# Reshaping an antibody against a metal-sulfur cluster biosynthetic enzyme

The starting design is an antibody Fv modelled against a bacterial metal-sulfur cluster biosynthetic enzyme. Every structure and outcome here is a computed prediction, with no laboratory measurement behind it.

Target: MKTLSDVANAITKVMHPAINYPLTELGIVTDIELEDNKVTLVFAFPFPNIPIADQLINSIEQPIKELGLEMEHSIRIMSVEEKVTFLQLETAGWKGK

Starting design: VH: QVQLVQSGAEVKKPGSSVKVSCKASGYTFTNARISWVRQAPGQGLEYLGYITFGNDDTNYNEKFKGRVTITADKSTSTAYMELSSLRSEDTAVYYCARGEVDITNLKVKFVWGQGTMVTVSS VL: DVVMTQSPLSLPVTLGQPASISCRSSQSVVSIYGSNMLNWFQQRPGQSPRRLIYKASNRDSGVPDRFSGSGSGTDFTLKISRVEAEDVGVYYCMQSSENPRTFGQGTKLEIK

This is the structural model for those sequences.
């Protein structure tokens, strides 16, 4: 039986492809819940129409599926405070491309 | 507040190696990126690479063809840059530098070490 | 590597007058989040460099407001609204969008 801790451990390892921080530390992935065999979570993006949104979503879904779980997600825009923090982490962790 | 203090000047012979240290003080070691930049006498700035503390992610300027090695010691908050197979054109001041974000005061700073003169002569 | 080209390379300026330095990159330095990953550094004679501007237009902490940055994509400008004696030195742009980070050639600002 998989626990919320198992899910958290798997997804906190998922790094942004261009920023040297996990998606969870960036605030892109939040509100993680587990009920039965289904993970629900929220993708919070700093702007609408992020060109790599599908890539980011798939990068989280893959480890969840490897645990034998299903994923449901919703998308929202970051709050002002969340965006300020995100942009500061982008400045500190931007690795290229 | 962050300070970066570098090791002292070095005189080296061609073909040898030099290892410059950069000690960070005034804050935590976690997730900091330390970059290395050099400046030959009378010349512009040249990027060597970086290390990110925390996960030891490194990146090197390929111009140096693996002659540069950047490491970190978390226990001493110290980054190191080693340049091997030294040539006379490696004579330069070597700087470490770090970006910092002070979330509490909403301030952004970029801090440079004082520089380390490395002279390569026969 | 991304080539950064500054102009002019030598900039004599009368004290109290404005100064403007151009930086052009060989490719866009815009991140996927729309940030212009372009930095400006000042190096006074005999000193370590000091960052003035990050993300094209944001002043570093403690940088006087007479310094401003502008531009996007591939074309960037550093402006000094009123040059003071302490502004003498060499100014460098640097892109941080890709590795290796690369600097422009430098612009030497002098009081004429």
């Amino acid at each position: 039986m998989k626990t919320l801790s198992d899910v958290a451990n798997a997804i906190t390892k998922v790094m942004h492809p261009a920023i040297n921080y996990p998606l969870t530390e960036l605030g892109i992935v939040t509100d993680i819940e587990l009920e039965d065999n289904k993970v629900t979570l929220v993708f919070a993006f700093p702007f609408p129409n992020i060109p790599i949104a599908d890539q980011l979503i798939n990068s989280i879904e893959q480890p969840i599926k490897e645990l034998g779980l299903e994923m449901e997600h919703s998308i929202r825009i970051m709050s002002v405070e969340e965006k300020v923090t995100f942009l500061q982490l982008e400045t500190a962790g931007w690795k290229g491309k | 507040q962050v300070q970066l203090v570098q090791s002292g000047a070095e005189v080296k012979k061609p073909g040898s190696s030099v290892k410059v240290s950069c000690k960070a003080s005034g804050y935590t070691f976690t997730n900091a990126r330390i970059s290395w930049v050099r400046q030959a006498p009378g010349q512009g700035l040249e990027y060597l690479g970086y290390i990110t503390f925390g996960n030891d992610d490194t990146n090197y300027n390929e111009k140096f063809k693996g002659r540069v090695t950047i490491t970190a010691d978390k226990s001493t908050s110290t980054a190191y840059m080693e340049l091997s197979s030294l040539r006379s054109e490696d004579t330069a001041v070597y700087y470490c530098a770090r970006g910092e974000v002070d979330i509490t005061n909403l301030k952004v700073k970029f801090v440079w070490g004082q520089g380390t003169m490395v002279t390569v002569s026969s | 590597d991304v080539v950064m080209t500054q102009s002019p390379l030598s900039l004599p300026v009368t004290l109290g007058q404005p100064a403007s330095i151009s930086c052009r990159s060989s490719q866009s330095v815009v991140s996927i989040y729309g940030s212009n990953m372009l930095n400006w550094f000042q190096q006074r004679p005999g000193q370590s460099p000091r960052r003035l501007i990050y993300k094209a237009s944001n002043r570093d902490s403690g940088v006087p407001d007479r310094f401003s940055g502008s531009g996007s994509g591939t074309d960037f400008t550093l402006k000094i609204s009123r040059v003071e004696a302490e502004d003498v030195g060499v100014y460098y742009c640097m892109q941080s969008s890709e590795n290796p980070r690369t600097f422009g050639q430098g612009t030497k600002l002098e009081i004429k």

Numbering runs sequentially along each chain. Antibody residues are marked VH or VL, and unmarked residues belong to the target.

In the first light-chain loop, VL Tyr33 hydrogen-bonds to His16 and nestles among Ile19, Pro46, Phe47, Ile50 and Phe86. VL Ser31, VL Ser35 and VL Lys55 converge on Glu90. The third light-chain loop and VH Arg33 hold the target's backbone around Trp94, while VH Thr52 and VH Asn55 hydrogen-bond to Asn20.

Each step changes the baseline, meaning the best design so far, and is compared with it.

## Step 1: VL S31L

Leucine at VL 31 ranks worse. The serine hydrogen-bonds to Glu90 and rests against Trp94. Leucine has no hydroxyl to make that bond, which may be the cost, although its position is uncertain.

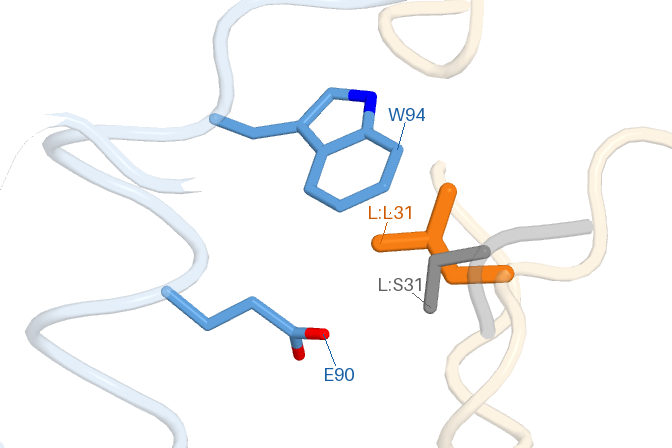
VL S31L, with the old side chain gray, the new one orange, and target residues Glu90 and Trp94 blue. Each close-up shows one of several predicted models, with close polar atoms joined by dashes; a bond that most other predictions lack is treated as absent in the text.

## Step 2: VL S31F

Phenylalanine at the same position is predicted to weaken binding. It cannot be placed reliably either, but both results suggest that this spot beside Glu90 suits a small polar residue. Serine stays.

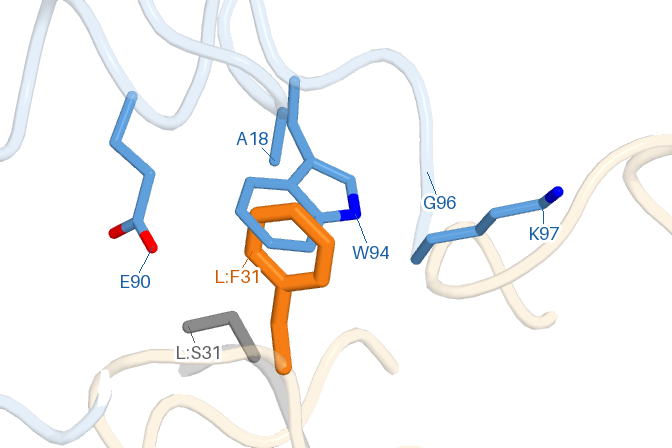
VL S31F laid onto the earlier pose, near Glu90 and Trp94.

## Step 3: VH Y50Q

Glutamine at VH 50 is predicted to be neutral. The tyrosine only grazes Lys95, whereas glutamine bonds to its backbone, and VH Asp57 gains a salt bridge to it. Packing is gained and lost elsewhere, perhaps cancelling the benefit. The baseline keeps tyrosine.

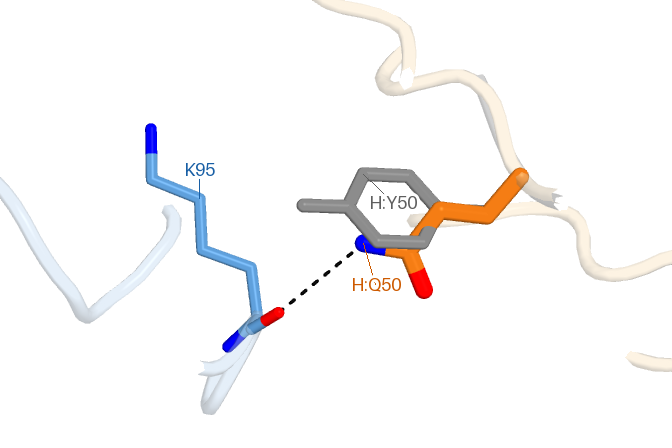
VH Y50Q beside Lys95, with the old binder laid onto the new pose.

## Step 4: VH D57K

Lysine at VH 57 comes out behind in the prediction. The aspartate sits at the edge of contact with Asn20 and Lys95. Its replacement has no reliable placement, so repulsion from Lys95 is only a plausible explanation.

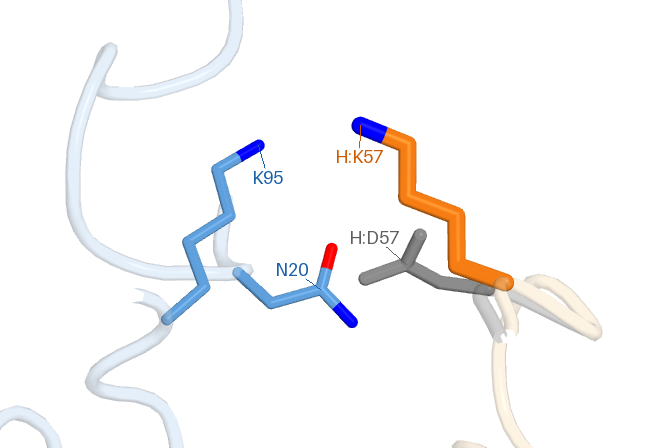
VH D57K laid onto the earlier pose, near Asn20 and Lys95.

## Step 5: VH N55D

With aspartate at VH 55, the design is expected to be a much stronger binder and becomes the baseline. The asparagine's hydrogen bond to Asn20 gives way to faint contact with Met15 and Asn20, while VH Val101 gains packing against Ala92. These contacts do not explain so large a gain.

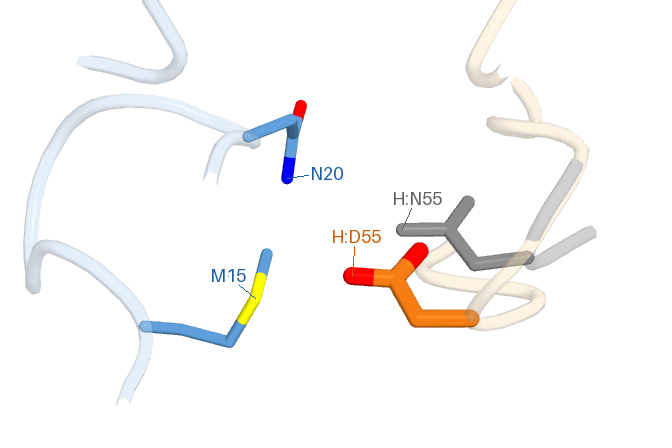
VH N55D beside Met15 and Asn20.

## Step 6: VL K55T

Threonine at VL 55 is predicted to be deleterious. The lysine forms a salt bridge with Glu90 and hydrogen-bonds to Thr91 and the Leu87 backbone. Threonine merely brushes Thr91, apparently lacking the reach and charge for this job.

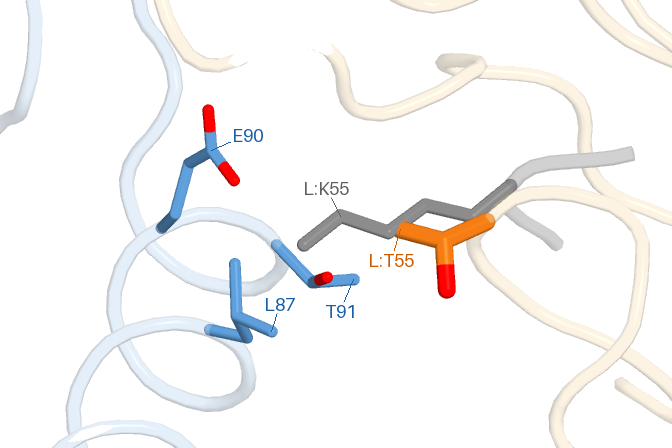
VL K55T with Leu87, Glu90 and Thr91.

## Step 7: VH N31R

Arginine at VH 31 is predicted to strengthen binding and is carried forward. In the baseline, the asparagine scarcely reaches Asn20. Arginine lies against Tyr21 and Pro22 and forms a salt bridge with Glu25, so both its long stem and its charged tip probably help.

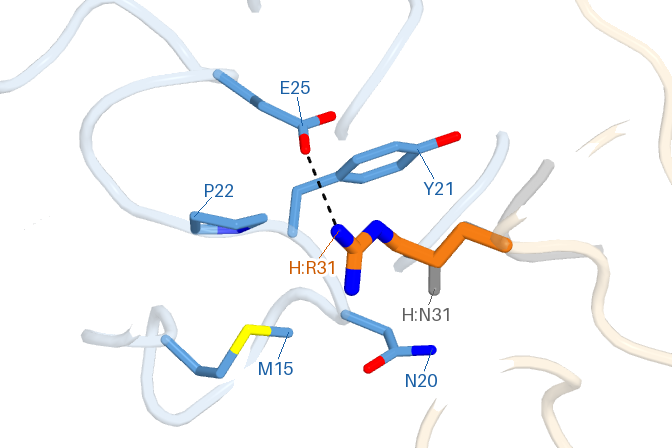
VH N31R near Asn20, Tyr21, Pro22 and Glu25.

## Step 8: VL N99G

Glycine at VL 99 ranks far worse. The asparagine's hydrogen bond to the Lys95 backbone is exchanged for a backbone bond with Gly96, and VL Arg101 loses its own bond to Lys95. The new link seems a poor substitute for that network.

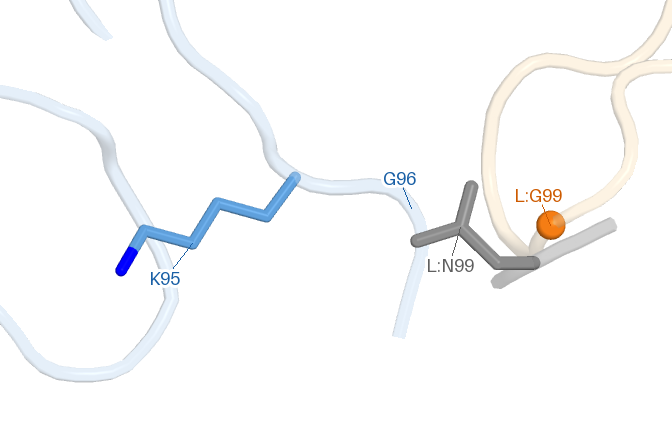
VL N99G beside Lys95 and Gly96.

## Step 9: VL Y33I and VL S97L

Isoleucine at VL 33 with leucine at VL 97 comes out far behind in the prediction. The tyrosine fills a hydrophobic pocket and bonds to His16, while the serine's backbone bonds to Trp94 and Lys97. Neither replacement can be located with confidence. Losing the aromatic ring is a likely cost, but the pair does not isolate it.

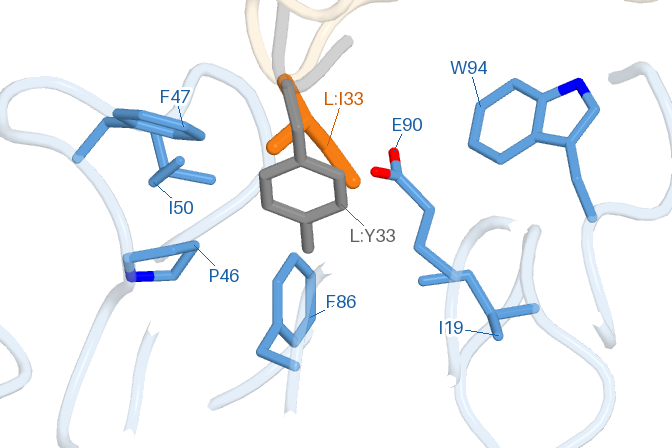
VL Y33I among Ile19, Pro46, Phe47, Ile50 and Phe86.

## Step 10: VH N105G

Glycine at VH 105 is expected to make a weaker binder. The asparagine has no lasting target contact, and glycine only skims Gln88. Yet VH Thr52 lets go of Asn20, and VH Val101 loses its packing against Gln88. A more flexible loop may be shifting the fit.

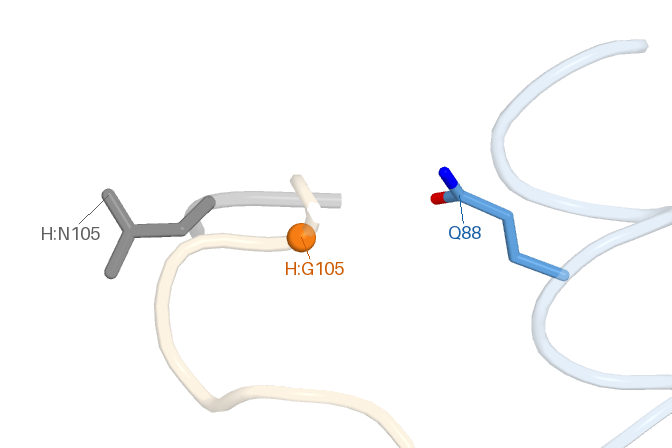
VH N105G near Gln88, with the old binder laid onto the new pose.

## Step 11: VL N99T

Threonine at VL 99 is predicted to weaken binding greatly. The bond to the Lys95 backbone fades to a light touch, and a new salt bridge from VL Glu98 to Lys97 does not make up for it. As with glycine, the asparagine's hydrogen bond appears to be missed.

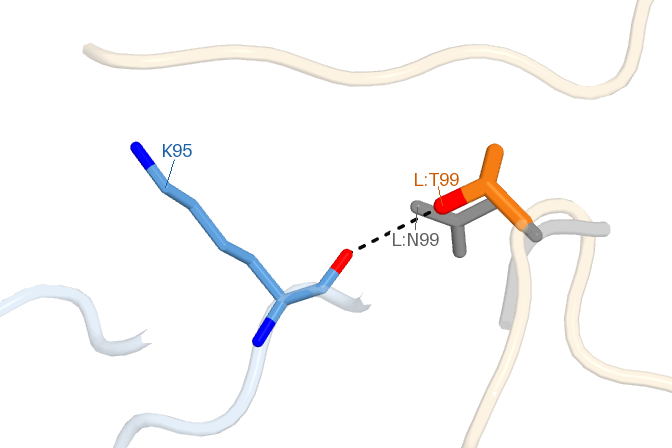
VL N99T beside Lys95.

## Step 12: VH R31Y and VH R33E

Tyrosine at VH 31 with glutamate at VH 33 ranks worse. Tyrosine packs broadly over the patch around Tyr21 but gives up the Glu25 salt bridge. Glutamate loses the arginine's bonds to the Gly93 and Trp94 backbone. Wider packing seems not to repay the lost polar contacts, though either change could be responsible.

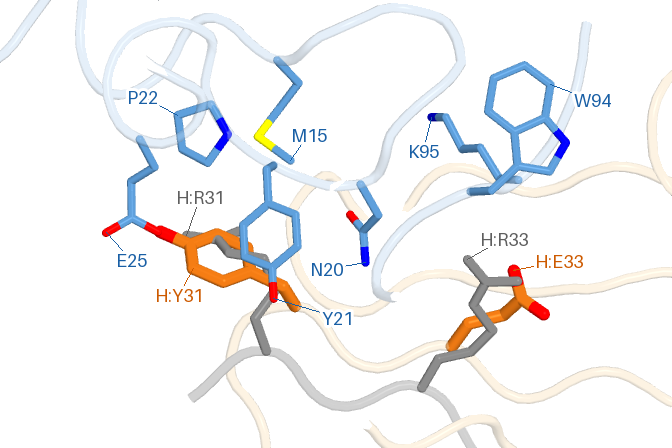
VH R31Y and VH R33E with Tyr21, Glu25, Trp94 and Lys95.

## Step 13: VH G99T and VL S97L

Threonine at VH 99 with leucine at VL 97 is predicted to be beneficial, and both join the baseline. Threonine lightly touches Thr91 and Ala92, where glycine makes no stable contact. Leucine loses the serine's backbone bond to Lys97 but keeps the one to Trp94 and adds packing there. Covering the tryptophan may help, although the credit cannot be divided.

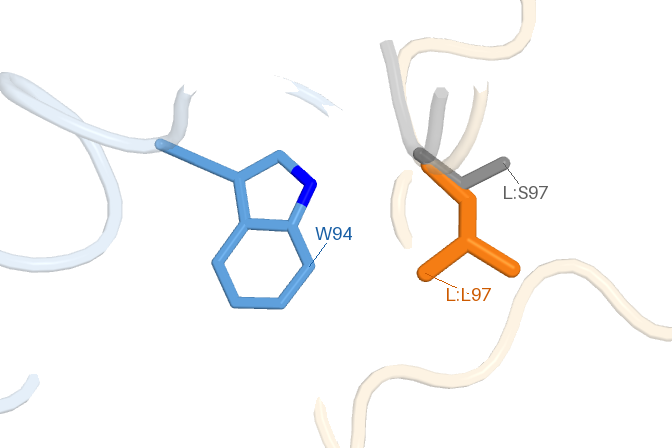
VL S97L beside Trp94.

## Step 14: VH T52Y and VL S35Y

Tyrosines at VH 52 and VL 35 rank far worse. The first keeps the threonine's packing against Asn20 and adds a bond to its backbone. The second trades a Glu90 hydrogen bond for packing against Leu87, and VL Ser31 also loses its bond to Glu90. Added bulk may disrupt that polar cluster, but neither change is tested alone.

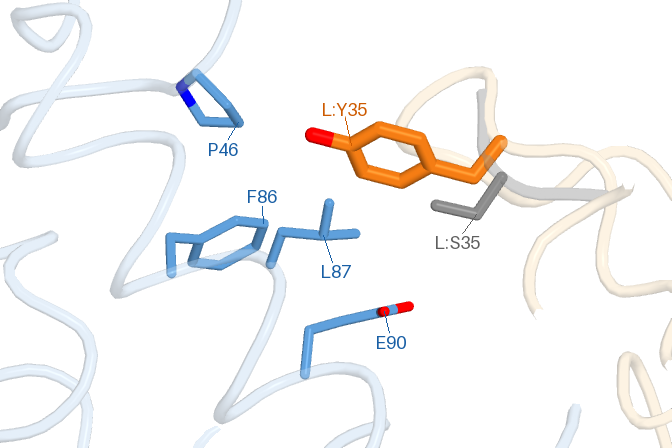
VL S35Y near Pro46, Phe86, Leu87 and Glu90.

## Step 15: VH D55S and VL L97K

Serine at VH 55 with lysine at VL 97 is predicted to be strongly deleterious. In this baseline, VH Asp55 forms a salt bridge with Lys95, whereas serine just grazes Asn20. The new lysine keeps the leucine's Trp94 contacts and adds contacts with Lys97. Both changes make the antibody more positive near the target's lysine-rich tail, which may explain the drop.

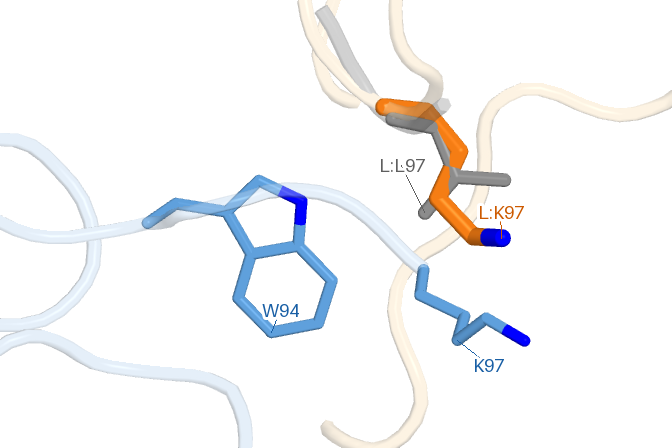
VL L97K with Trp94 and Lys97.

## Step 16: VH R33Y and VL I32R

With tyrosine at VH 33 and arginine at VL 32, the design is expected to be a much weaker binder. Tyrosine preserves the bond to the Trp94 backbone and rests against Lys95. VL Arg32 swaps the isoleucine's packing against Ile52 for a bond to the Lys97 backbone. The lost hydrophobic contact may matter, but the size of the drop is unexplained.

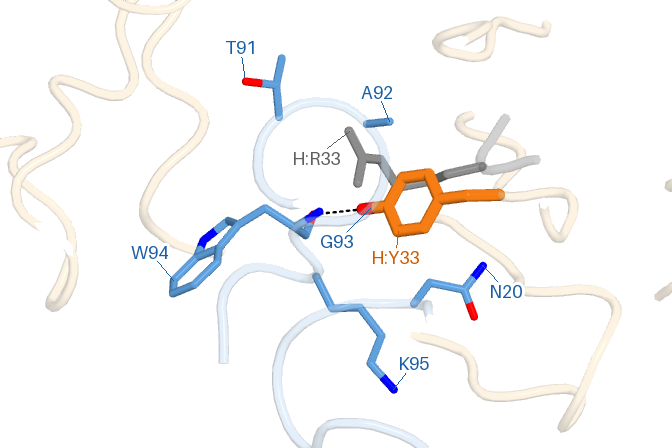
VH R33Y near Gly93, Trp94 and Lys95.

## Step 17: VH R31K and VL K55S

Lysine at VH 31 with serine at VL 55 falls far behind in the prediction. VH Lys31 bonds to Asn20 but lacks the arginine's contacts with Tyr21, Pro22 and Glu25. VL Ser55 retains only a hydrogen bond to Thr91. Each change removes a salt bridge, and both may contribute.

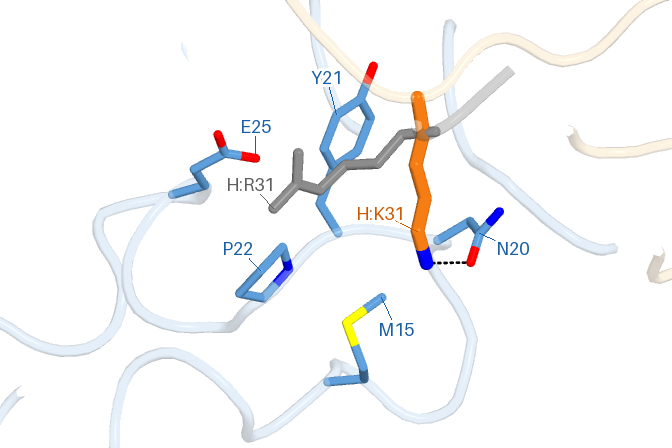
VH R31K near Asn20, Tyr21, Pro22 and Glu25.

## The final design

The best design comes from step 13 and carries VH N31R, VH N55D, VH G99T and VL S97L. It ranks far better than the start, and its interface is predicted with moderate confidence.

Final design: VH: QVQLVQSGAEVKKPGSSVKVSCKASGYTFTRARISWVRQAPGQGLEYLGYITFGDDDTNYNEKFKGRVTITADKSTSTAYMELSSLRSEDTAVYYCARTEVDITNLKVKFVWGQGTMVTVSS VL: DVVMTQSPLSLPVTLGQPASISCRSSQSVVSIYGSNMLNWFQQRPGQSPRRLIYKASNRDSGVPDRFSGSGSGTDFTLKISRVEAEDVGVYYCMQSLENPRTFGQGTKLEIK

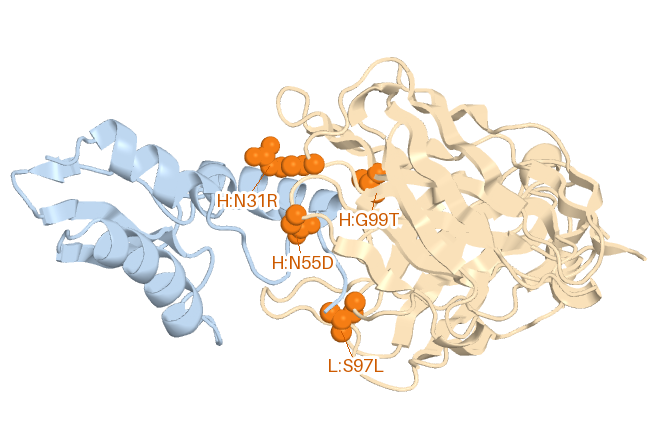
The whole final complex, with the target pale blue, the antibody pale orange and the changed side chains as orange spheres.

## What this target wants

The predictions favor a polar cluster around Glu90, with small hydroxyl side chains at VL 31 and probably VL 35, and a long, positive lysine at VL 55. Nearby, VL Tyr33 fills the hydrophobic pocket and VL Ile32 covers Ile52, although both are tested only in paired changes.

Along the target's tail, they favor hydrogen bonds to the backbone, most clearly from VL Asn99, with VH Arg33 and VL Arg101 alongside. VL Leu97 against Trp94 is favored in combination with VH Thr99. Charge preferences are local: arginine suits VH 31 near Glu25, while aspartate suits VH 55 near Lys95.

The predictions argue against bulky replacements for the serines around Glu90, added positive charge facing the tail, and glycine at VL 99 or VH 105. Extra contacts alone are a poor guide, since several variants gain them and still rank worse.